Engineer: The target is an FHA domain protein from Actinomycetaceae, possibly just one domain of it, and the binder is an antibody Fv.

Target sequence: MPVVRLVFDDGVSRDLSGTLVVGRNPSVDPAHRGAELMPIADRQKSVSKTHAALTATPQGLLVEDLRSTNGTVVISADGNPVPVAPGFPIWATDGASVLFGGRRVKVVIR

Starting design: VH: QVQLVQSGAEVKKPGSSVKVSCKASGGSFSIDGISWVRQAPGQGLEWMGGIVRILDTTNYAQKFQGRVTITADESTSTAYMELSSLRSEDTAVYYCARLNLFKVKFDFWGQGTLVTVSS VL: DIQMTQSPSSLSASVGDRVTITCRASQSIIYGLNWYQQKPGKAPKLLIYAASNLQSGVPSRFSGSGSGTDFTLTISSLQPEDFATYYCQQAGLKLVTFGQGTKVEIK

Modelled complex:
Amino acid sequence: MPVVRLVFDDGVSRDLSGTLVVGRNPSVDPAHRGAELMPIADRQKSVSKTHAALTATPQGLLVEDLRSTNGTVVISADGNPVPVAPGFPIWATDGASVLFGGRRVKVVIR
Amino acid sequence: QVQLVQSGAEVKKPGSSVKVSCKASGGSFSIDGISWVRQAPGQGLEWMGGIVRILDTTNYAQKFQGRVTITADESTSTAYMELSSLRSEDTAVYYCARLNLFKVKFDFWGQGTLVTVSS
Amino acid sequence: DIQMTQSPSSLSASVGDRVTITCRASQSIIYGLNWYQQKPGKAPKLLIYAASNLQSGVPSRFSGSGSGTDFTLTISSLQPEDFATYYCQQAGLKLVTFGQGTKVEIK
Repeated sequence: MPVVRLVFDDGVSRDLSGTLVVGRNPSVDPAHRGAELMPIADRQKSVSKTHAALTATPQGLLVEDLRSTNGTVVISADGNPVPVAPGFPIWATDGASVLFGGRRVKVVIR
Repeated sequence: QVQLVQSGAEVKKPGSSVKVSCKASGGSFSIDGISWVRQAPGQGLEWMGGIVRILDTTNYAQKFQGRVTITADESTSTAYMELSSLRSEDTAVYYCARLNLFKVKFDFWGQGTLVTVSS
Repeated sequence: DIQMTQSPSSLSASVGDRVTITCRASQSIIYGLNWYQQKPGKAPKLLIYAASNLQSGVPSRFSGSGSGTDFTLTISSLQPEDFATYYCQQAGLKLVTFGQGTKVEIK
């Protein structure tokens, strides 16, 4: 059973078993009512209030952009950037990174 | 309003090195990528490499691996490209360009720096 | 590596003509297929990104289409300022490749 771990660019690390909604000051998203809301520091003024949803699944991390101003991008382990269009979630697999504005999280799947 | 301003033209001898600067303003230097693209006279565009500070990554085209070094100085918002062991076929205009990482496009370009390699 | 082949290498056209330029990639392009215009002595200017999105400030006579390996830039009614060289590009982090260019000349 794979464990999805998120390693943030400030050194914070956590395991994820459900959905996490990240943003500068996130609100409940109707499509993700049971999600944990995670405020993140936004020193570069580049992160939307409610920016992205990150969902742990047996297949990996599912990344959804919640109509952010500056966008969400998944960088594959091979270094290919794939923008996340609102309404079209993308998989992030082991070794990928997710960018939301000026913030970065690395995806580790065991 | 992203703006990229490059250092001036250079004349170099074969075997020497050149270092071209690219000063960025009006954007987020740590988030934006900076790539280097050259164009020999009468020829097309050729990507040399790029640096993306937020990812702590620098990548080089295989053709230039070992001869090109790309660096950045965040305190001055300036990227640098250094090409060593110059030959006459390195005569070209060298451009820097901003990679918008979130749209995957080169939307702002420097004015170009002519480097002439002759004996 | 991905090779990008443009067709034609050059063309002659008159003001008002519809111009079509094609770009074929050696491998499928998921994201980062862009089109640029370059005039002599100037840096390239972005026209189209992600195959079909018009860059801000670019006239609507420019359009892009295609997916996979086959992409097209269209100028619906050529204007005097559109005589230039056009490049397609696969953009990315570890690999960036340009087509060889298509020169659009006055007939």

Where is the site?

Analyst: It spans strand residues including Val73, Ile75, Pro81, Pro83 and Leu99, and loop residues including Gln44, Gly71, Asp78, Gly101 and Gly102. Target residues have no prefix, while H: and L: mark the binder's heavy and light chains, each numbered sequentially. All structures and binding effects here are computed, not measured.

Engineer: The first step is H:Ser28→Pro + L:Leu93→Phe. The serine grazes Gln44, and the leucine rests against Ile75, Gly79 and Pro81. How does binding compare with the start?

Analyst: It is predicted to be worse, and the binder cannot be placed reliably. Proline may constrain the loop, or phenylalanine may crowd its neighbours, but the pair hides which matters. The start remains the best design so far.

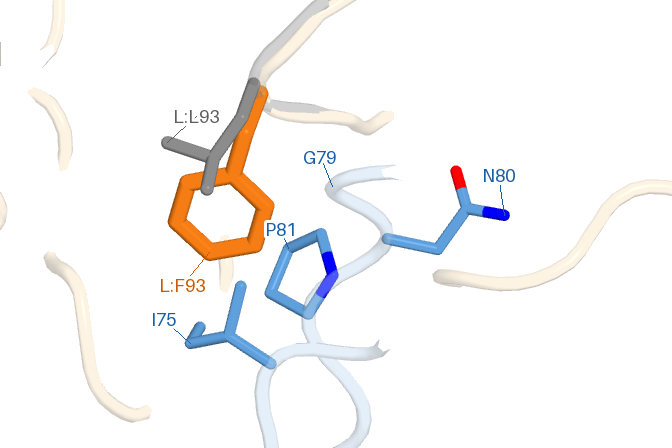
L:Leu93→Phe, laid onto the earlier pose near Ile75, Gly79 and Pro81, with the old side chain gray, the new one orange and target residues blue. Here and below, any dashes link polar atoms that lie close in one sampled model; the text counts only contacts that most of the models share.

Engineer: H:Ile31, in CDR-H1, lies against Gln44 and Gly102. Does H:Ile31→His leave binding unchanged?

Analyst: No, predicted binding drops sharply, leaving the pose uncertain. A polar ring probably fits this spot less well than a branched hydrocarbon.

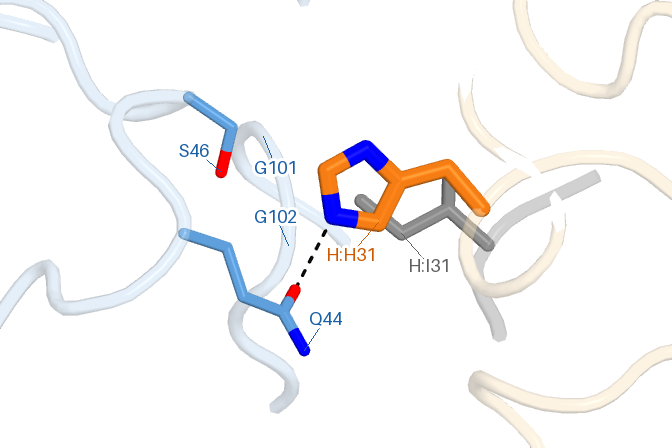
H:Ile31→His beside Gln44, Ser46 and Gly102.

Engineer: H:Phe102, in CDR-H3, contacts Gly71, Thr72, Val73, Leu99 and Gly101. Tighter or looser after H:Phe102→Tyr?

Analyst: Looser, by prediction, with no dependable pose. Glycines let a ring approach the target's backbone closely, so an added hydroxyl may lack room or a hydrogen-bond partner.

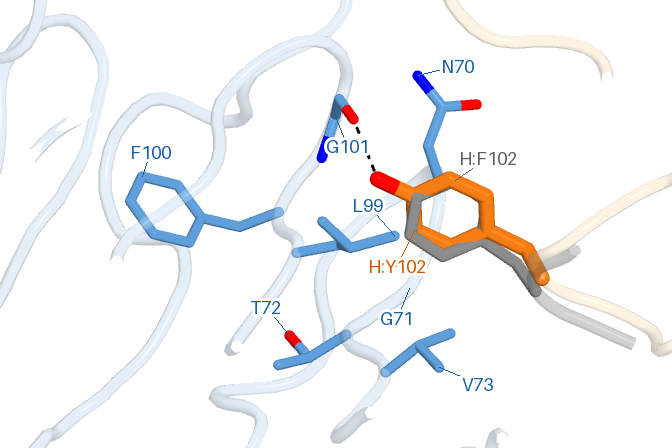
H:Phe102→Tyr among Gly71, Val73, Leu99 and Gly101.

Engineer: H:Leu55, in CDR-H2, meets Ile75 and Leu99. What would you anticipate from H:Leu55→Tyr?

Analyst: A large predicted decline, with the new contacts unresolved. Leucine matches those two aliphatic residues, whereas tyrosine may be too bulky and polar.

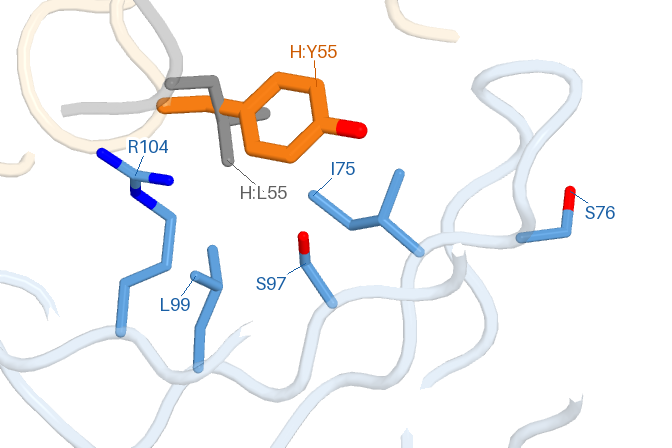
H:Leu55→Tyr near Ile75, Leu99 and Arg104.

Engineer: Back at the ring between Val73 and Gly101, how does H:Phe102→Ile compare with the best design so far?

Analyst: Its modelled binding is much worse, and its placement is unclear. Hydrophobicity alone seems insufficient: tyrosine, which retains the flat ring, costs less.

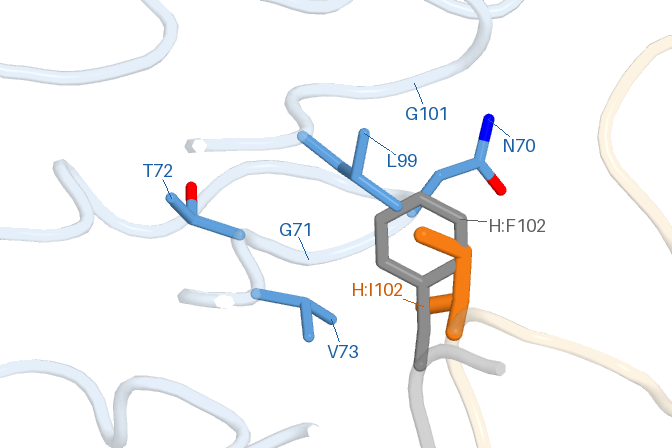
H:Phe102→Ile among Gly71, Val73, Leu99 and Gly101.

Engineer: H:Ile54, in CDR-H2, sits against Leu99 and Gly102. Does H:Ile54→Tyr leave binding unchanged?

Analyst: No, computed binding falls steeply, and no trustworthy pose emerges. The space beside the Gly102 backbone may only suit something compact.

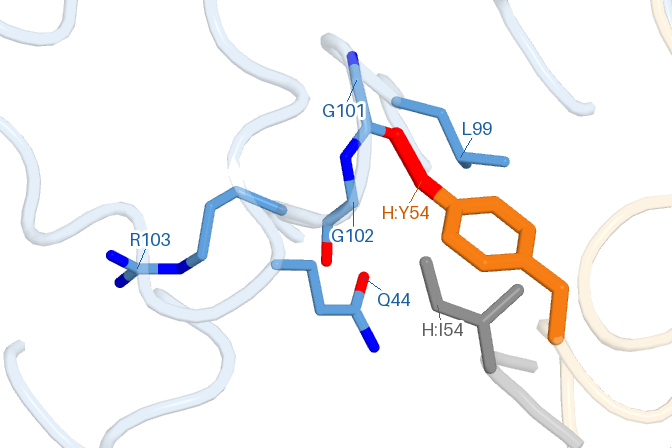
H:Ile54→Tyr near Leu99, Gly102 and Arg103.

Engineer: Tighter or looser after H:Leu55→Arg, replacing the leucine that meets Ile75 and Leu99?

Analyst: Much looser in the prediction, without a settled pose. Like tyrosine, arginine brings a longer, polar side chain to a greasy patch. The target's nearby Arg104 and Lys106 could also repel it.

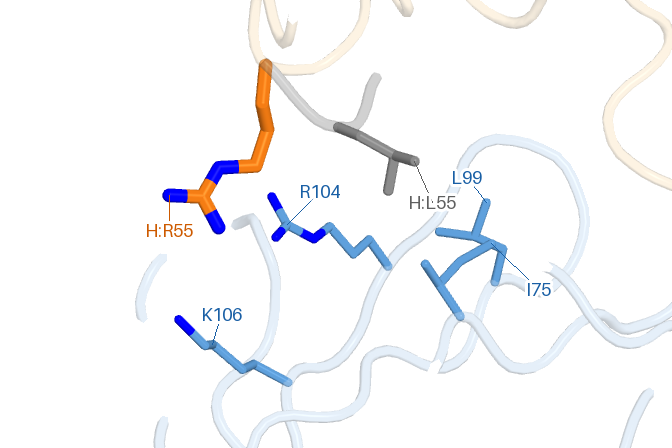
H:Leu55→Arg, laid onto the earlier pose near Ile75, Leu99, Arg104 and Lys106.

Engineer: What would you anticipate from H:Phe102→Met + L:Gly92→Leu? The phenylalanine covers Gly71 through Val73, Leu99 and Gly101, while the glycine just brushes Pro81.

Analyst: A large predicted decline, with the binder's position in doubt. Losing the ring would fit the isoleucine result, but adding bulk in place of glycine could also contribute.

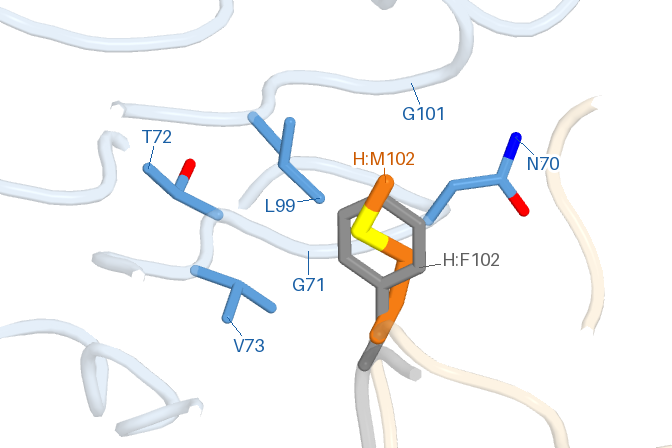
H:Phe102→Met among Gly71, Val73, Leu99 and Gly101.

Engineer: How does H:Ile54→Arg compare, replacing the isoleucine against Leu99 and Gly102?

Analyst: It is expected to bind far worse, and its contacts cannot be assigned. Both replacements here are larger and more polar, suggesting a snug nonpolar fit. The start is still the best design so far.

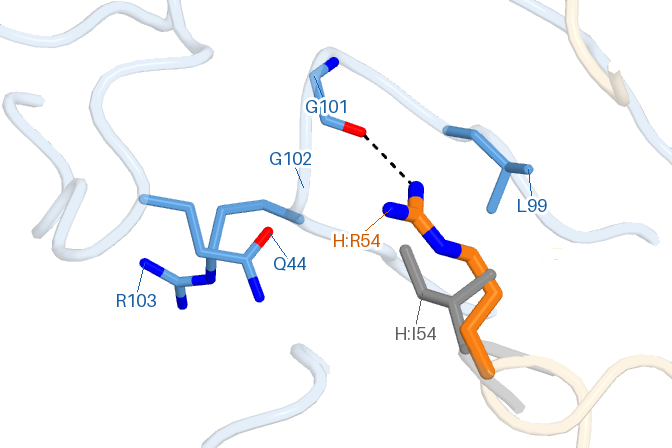
H:Ile54→Arg near Leu99, Gly102 and Arg103.

Engineer: H:Ser30 hydrogen-bonds to Gln44, and H:Asp32 has no consistent target contact. Does H:Ser30→Asn + H:Asp32→Phe leave binding unchanged?

Analyst: No, predicted binding goes up, and both edits carry forward. Yet H:Asn30 only grazes Gln44, H:Phe32 makes no lasting contact, and H:Ile31 loses its packing with Gln44. The contacts do not explain the gain, and neither edit can be credited alone.

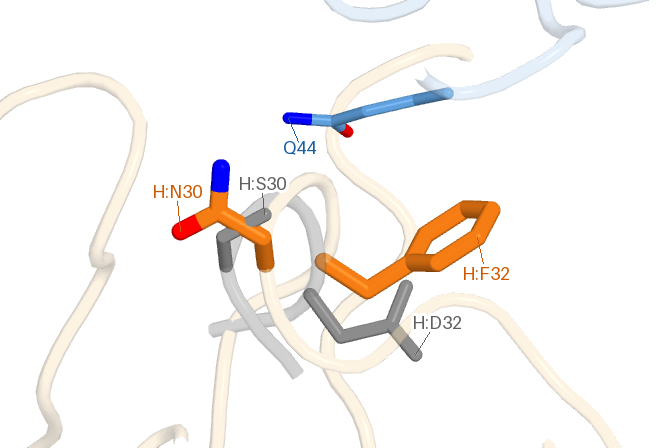
H:Ser30→Asn + H:Asp32→Phe near Gln44.

Engineer: On that new design, H:Val104 touches Pro81 and Pro83, and L:Leu93 touches Ile75 and Pro81. Tighter or looser after H:Val104→Ile + L:Leu93→Phe?

Analyst: Far looser, as modelled, with an unreliable pose. Enlarging both residues may crowd Pro81. L:Leu93→Phe appears in two unfavorable pairs, which makes it suspect without isolating it.

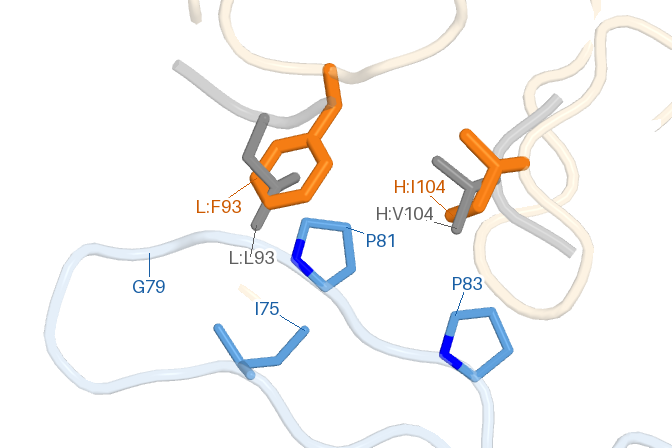
H:Val104→Ile + L:Leu93→Phe around Ile75, Pro81 and Pro83.

Engineer: H:Leu55 still meets Ile75 and Leu99. What would you anticipate from H:Leu55→Arg on this background?

Analyst: Again a large predicted decline and no secure placement. The CDR-H1 edits apparently do nothing to make this hydrophobic patch accept a charge.

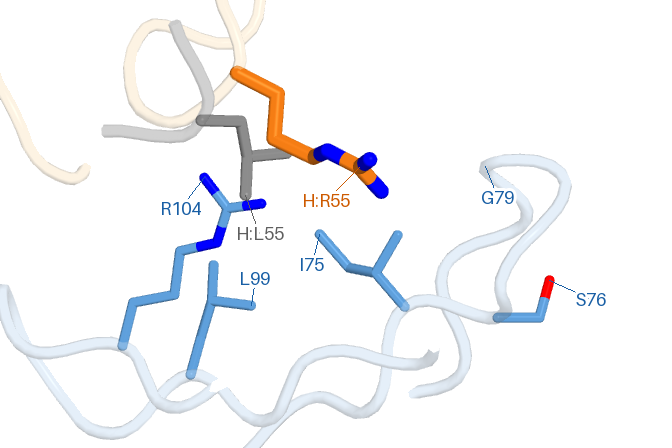
H:Leu55→Arg near Ile75, Leu99 and Arg104.

Engineer: H:Leu101, in CDR-H3, now only skims Val73, Pro81 and Leu99. How does H:Leu101→Ile compare with the best design so far?

Analyst: It is predicted to bind better, so it is kept. The isoleucine settles against Ile75 and Pro81. Branching closer to the backbone probably positions the same nonpolar bulk more usefully.

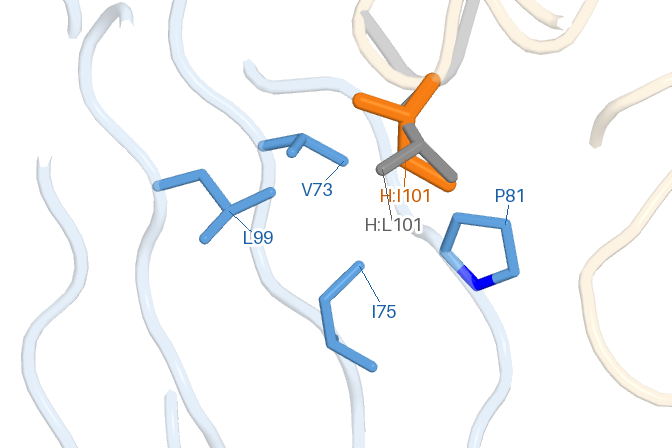
H:Leu101→Ile among Val73, Ile75, Pro81 and Leu99.

Engineer: H:Ser28 makes only glancing contact with Gln44. Does H:Ser28→Trp leave binding unchanged?

Analyst: Yes, predicted binding is about the same, so serine stays. Tryptophan hydrogen-bonds to the Gln44 backbone and lies against Gln44, Lys45, Ser46 and Asn70, while H:Ile31 regains Gln44. Perhaps the cost of shedding water from this polar surface offsets the added contact.

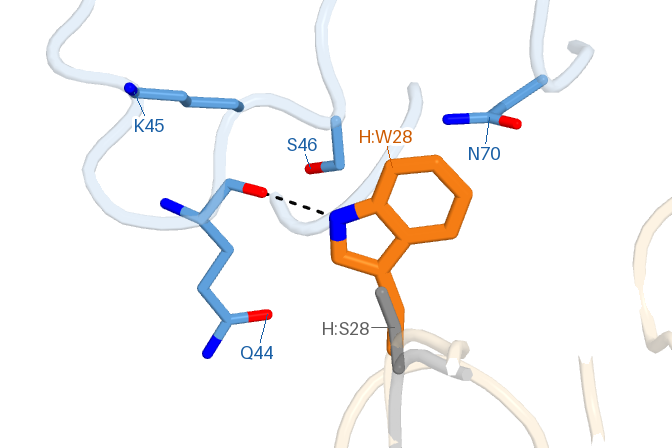
H:Ser28→Trp beside Gln44, Lys45, Ser46 and Asn70.

Engineer: H:Val104, in CDR-H3, rests on Pro81 and Pro83. Tighter or looser after H:Val104→Leu?

Analyst: Much tighter, by prediction, and the edit is kept. Leucine touches the same prolines, but H:Ile31 regains Gln44 and H:Phe102 adds Asn70. Meanwhile H:Ile101 loses its packing with Ile75 and Pro81, and L:Leu93 loses Ile75. Leucine's longer reach may reseat the binder. The earlier isoleucine came with a second edit, so it offers no clean comparison.

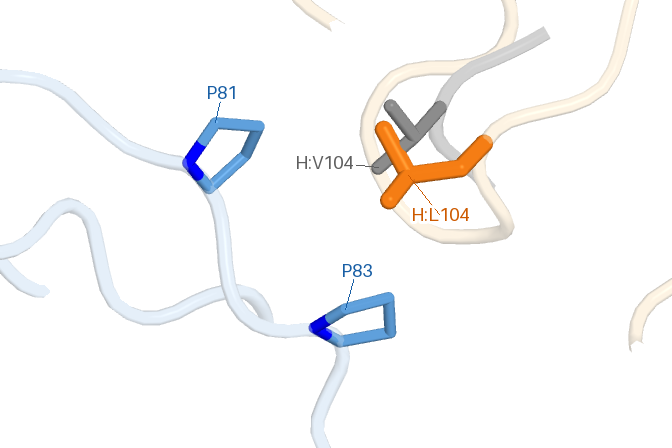
H:Val104→Leu against Pro81 and Pro83.

Engineer: Which design is best overall?

Analyst: The one carrying H:Ser30→Asn + H:Asp32→Phe + H:Leu101→Ile + H:Val104→Leu. It is predicted to bind far better than the start, with a confidently modelled interface.

Final design: VH: QVQLVQSGAEVKKPGSSVKVSCKASGGSFNIFGISWVRQAPGQGLEWMGGIVRILDTTNYAQKFQGRVTITADESTSTAYMELSSLRSEDTAVYYCARLNIFKLKFDFWGQGTLVTVSS VL: DIQMTQSPSSLSASVGDRVTITCRASQSIIYGLNWYQQKPGKAPKLLIYAASNLQSGVPSRFSGSGSGTDFTLTISSLQPEDFATYYCQQAGLKLVTFGQGTKVEIK

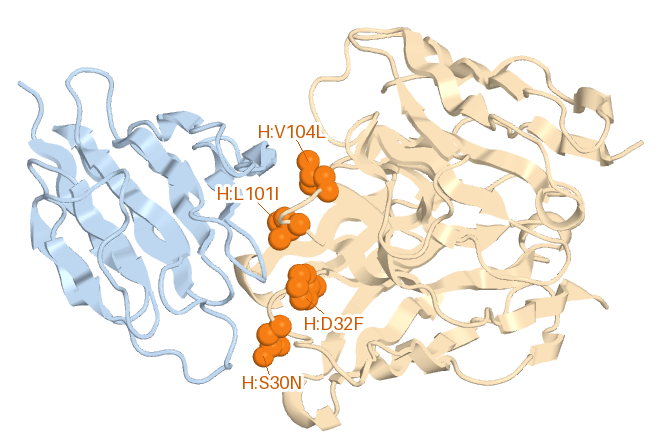
The final complex, with the target pale blue, the binder pale orange and side chains that differ from the start as orange spheres.

Engineer: What does this target want from a binder?

Analyst: The predictions favor a closely fitted, mostly nonpolar surface. They favor phenylalanine at H:102, spanning Asn70 through Val73, Leu99 and Gly101, with aliphatic side chains around it. H:Ile31 meets Gln44 and Gly102, H:Leu55 covers Ile75 and Leu99, and H:Leu104 covers Pro81 and Pro83. H:Ile54 touches Leu99 and Gly102 and makes a backbone hydrogen bond to Arg104.

In the light chain, L:Tyr31 contacts Val82 and Pro83, L:Leu93 contacts Pro81, and L:Lys94 hydrogen-bonds to the Asp78 backbone, though none is varied alone. H:Ile101 and the pair H:Asn30 and H:Phe32 are favored too, despite lacking firm contacts in the final design.

The predictions argue against histidine at H:31, tyrosine or arginine at H:54 and H:55, and replacing H:Phe102, with a weaker warning against phenylalanine at L:93. They favor refining the shape of aliphatic side chains in CDR-H3 over simply adding contact at the polar Gln44 loop.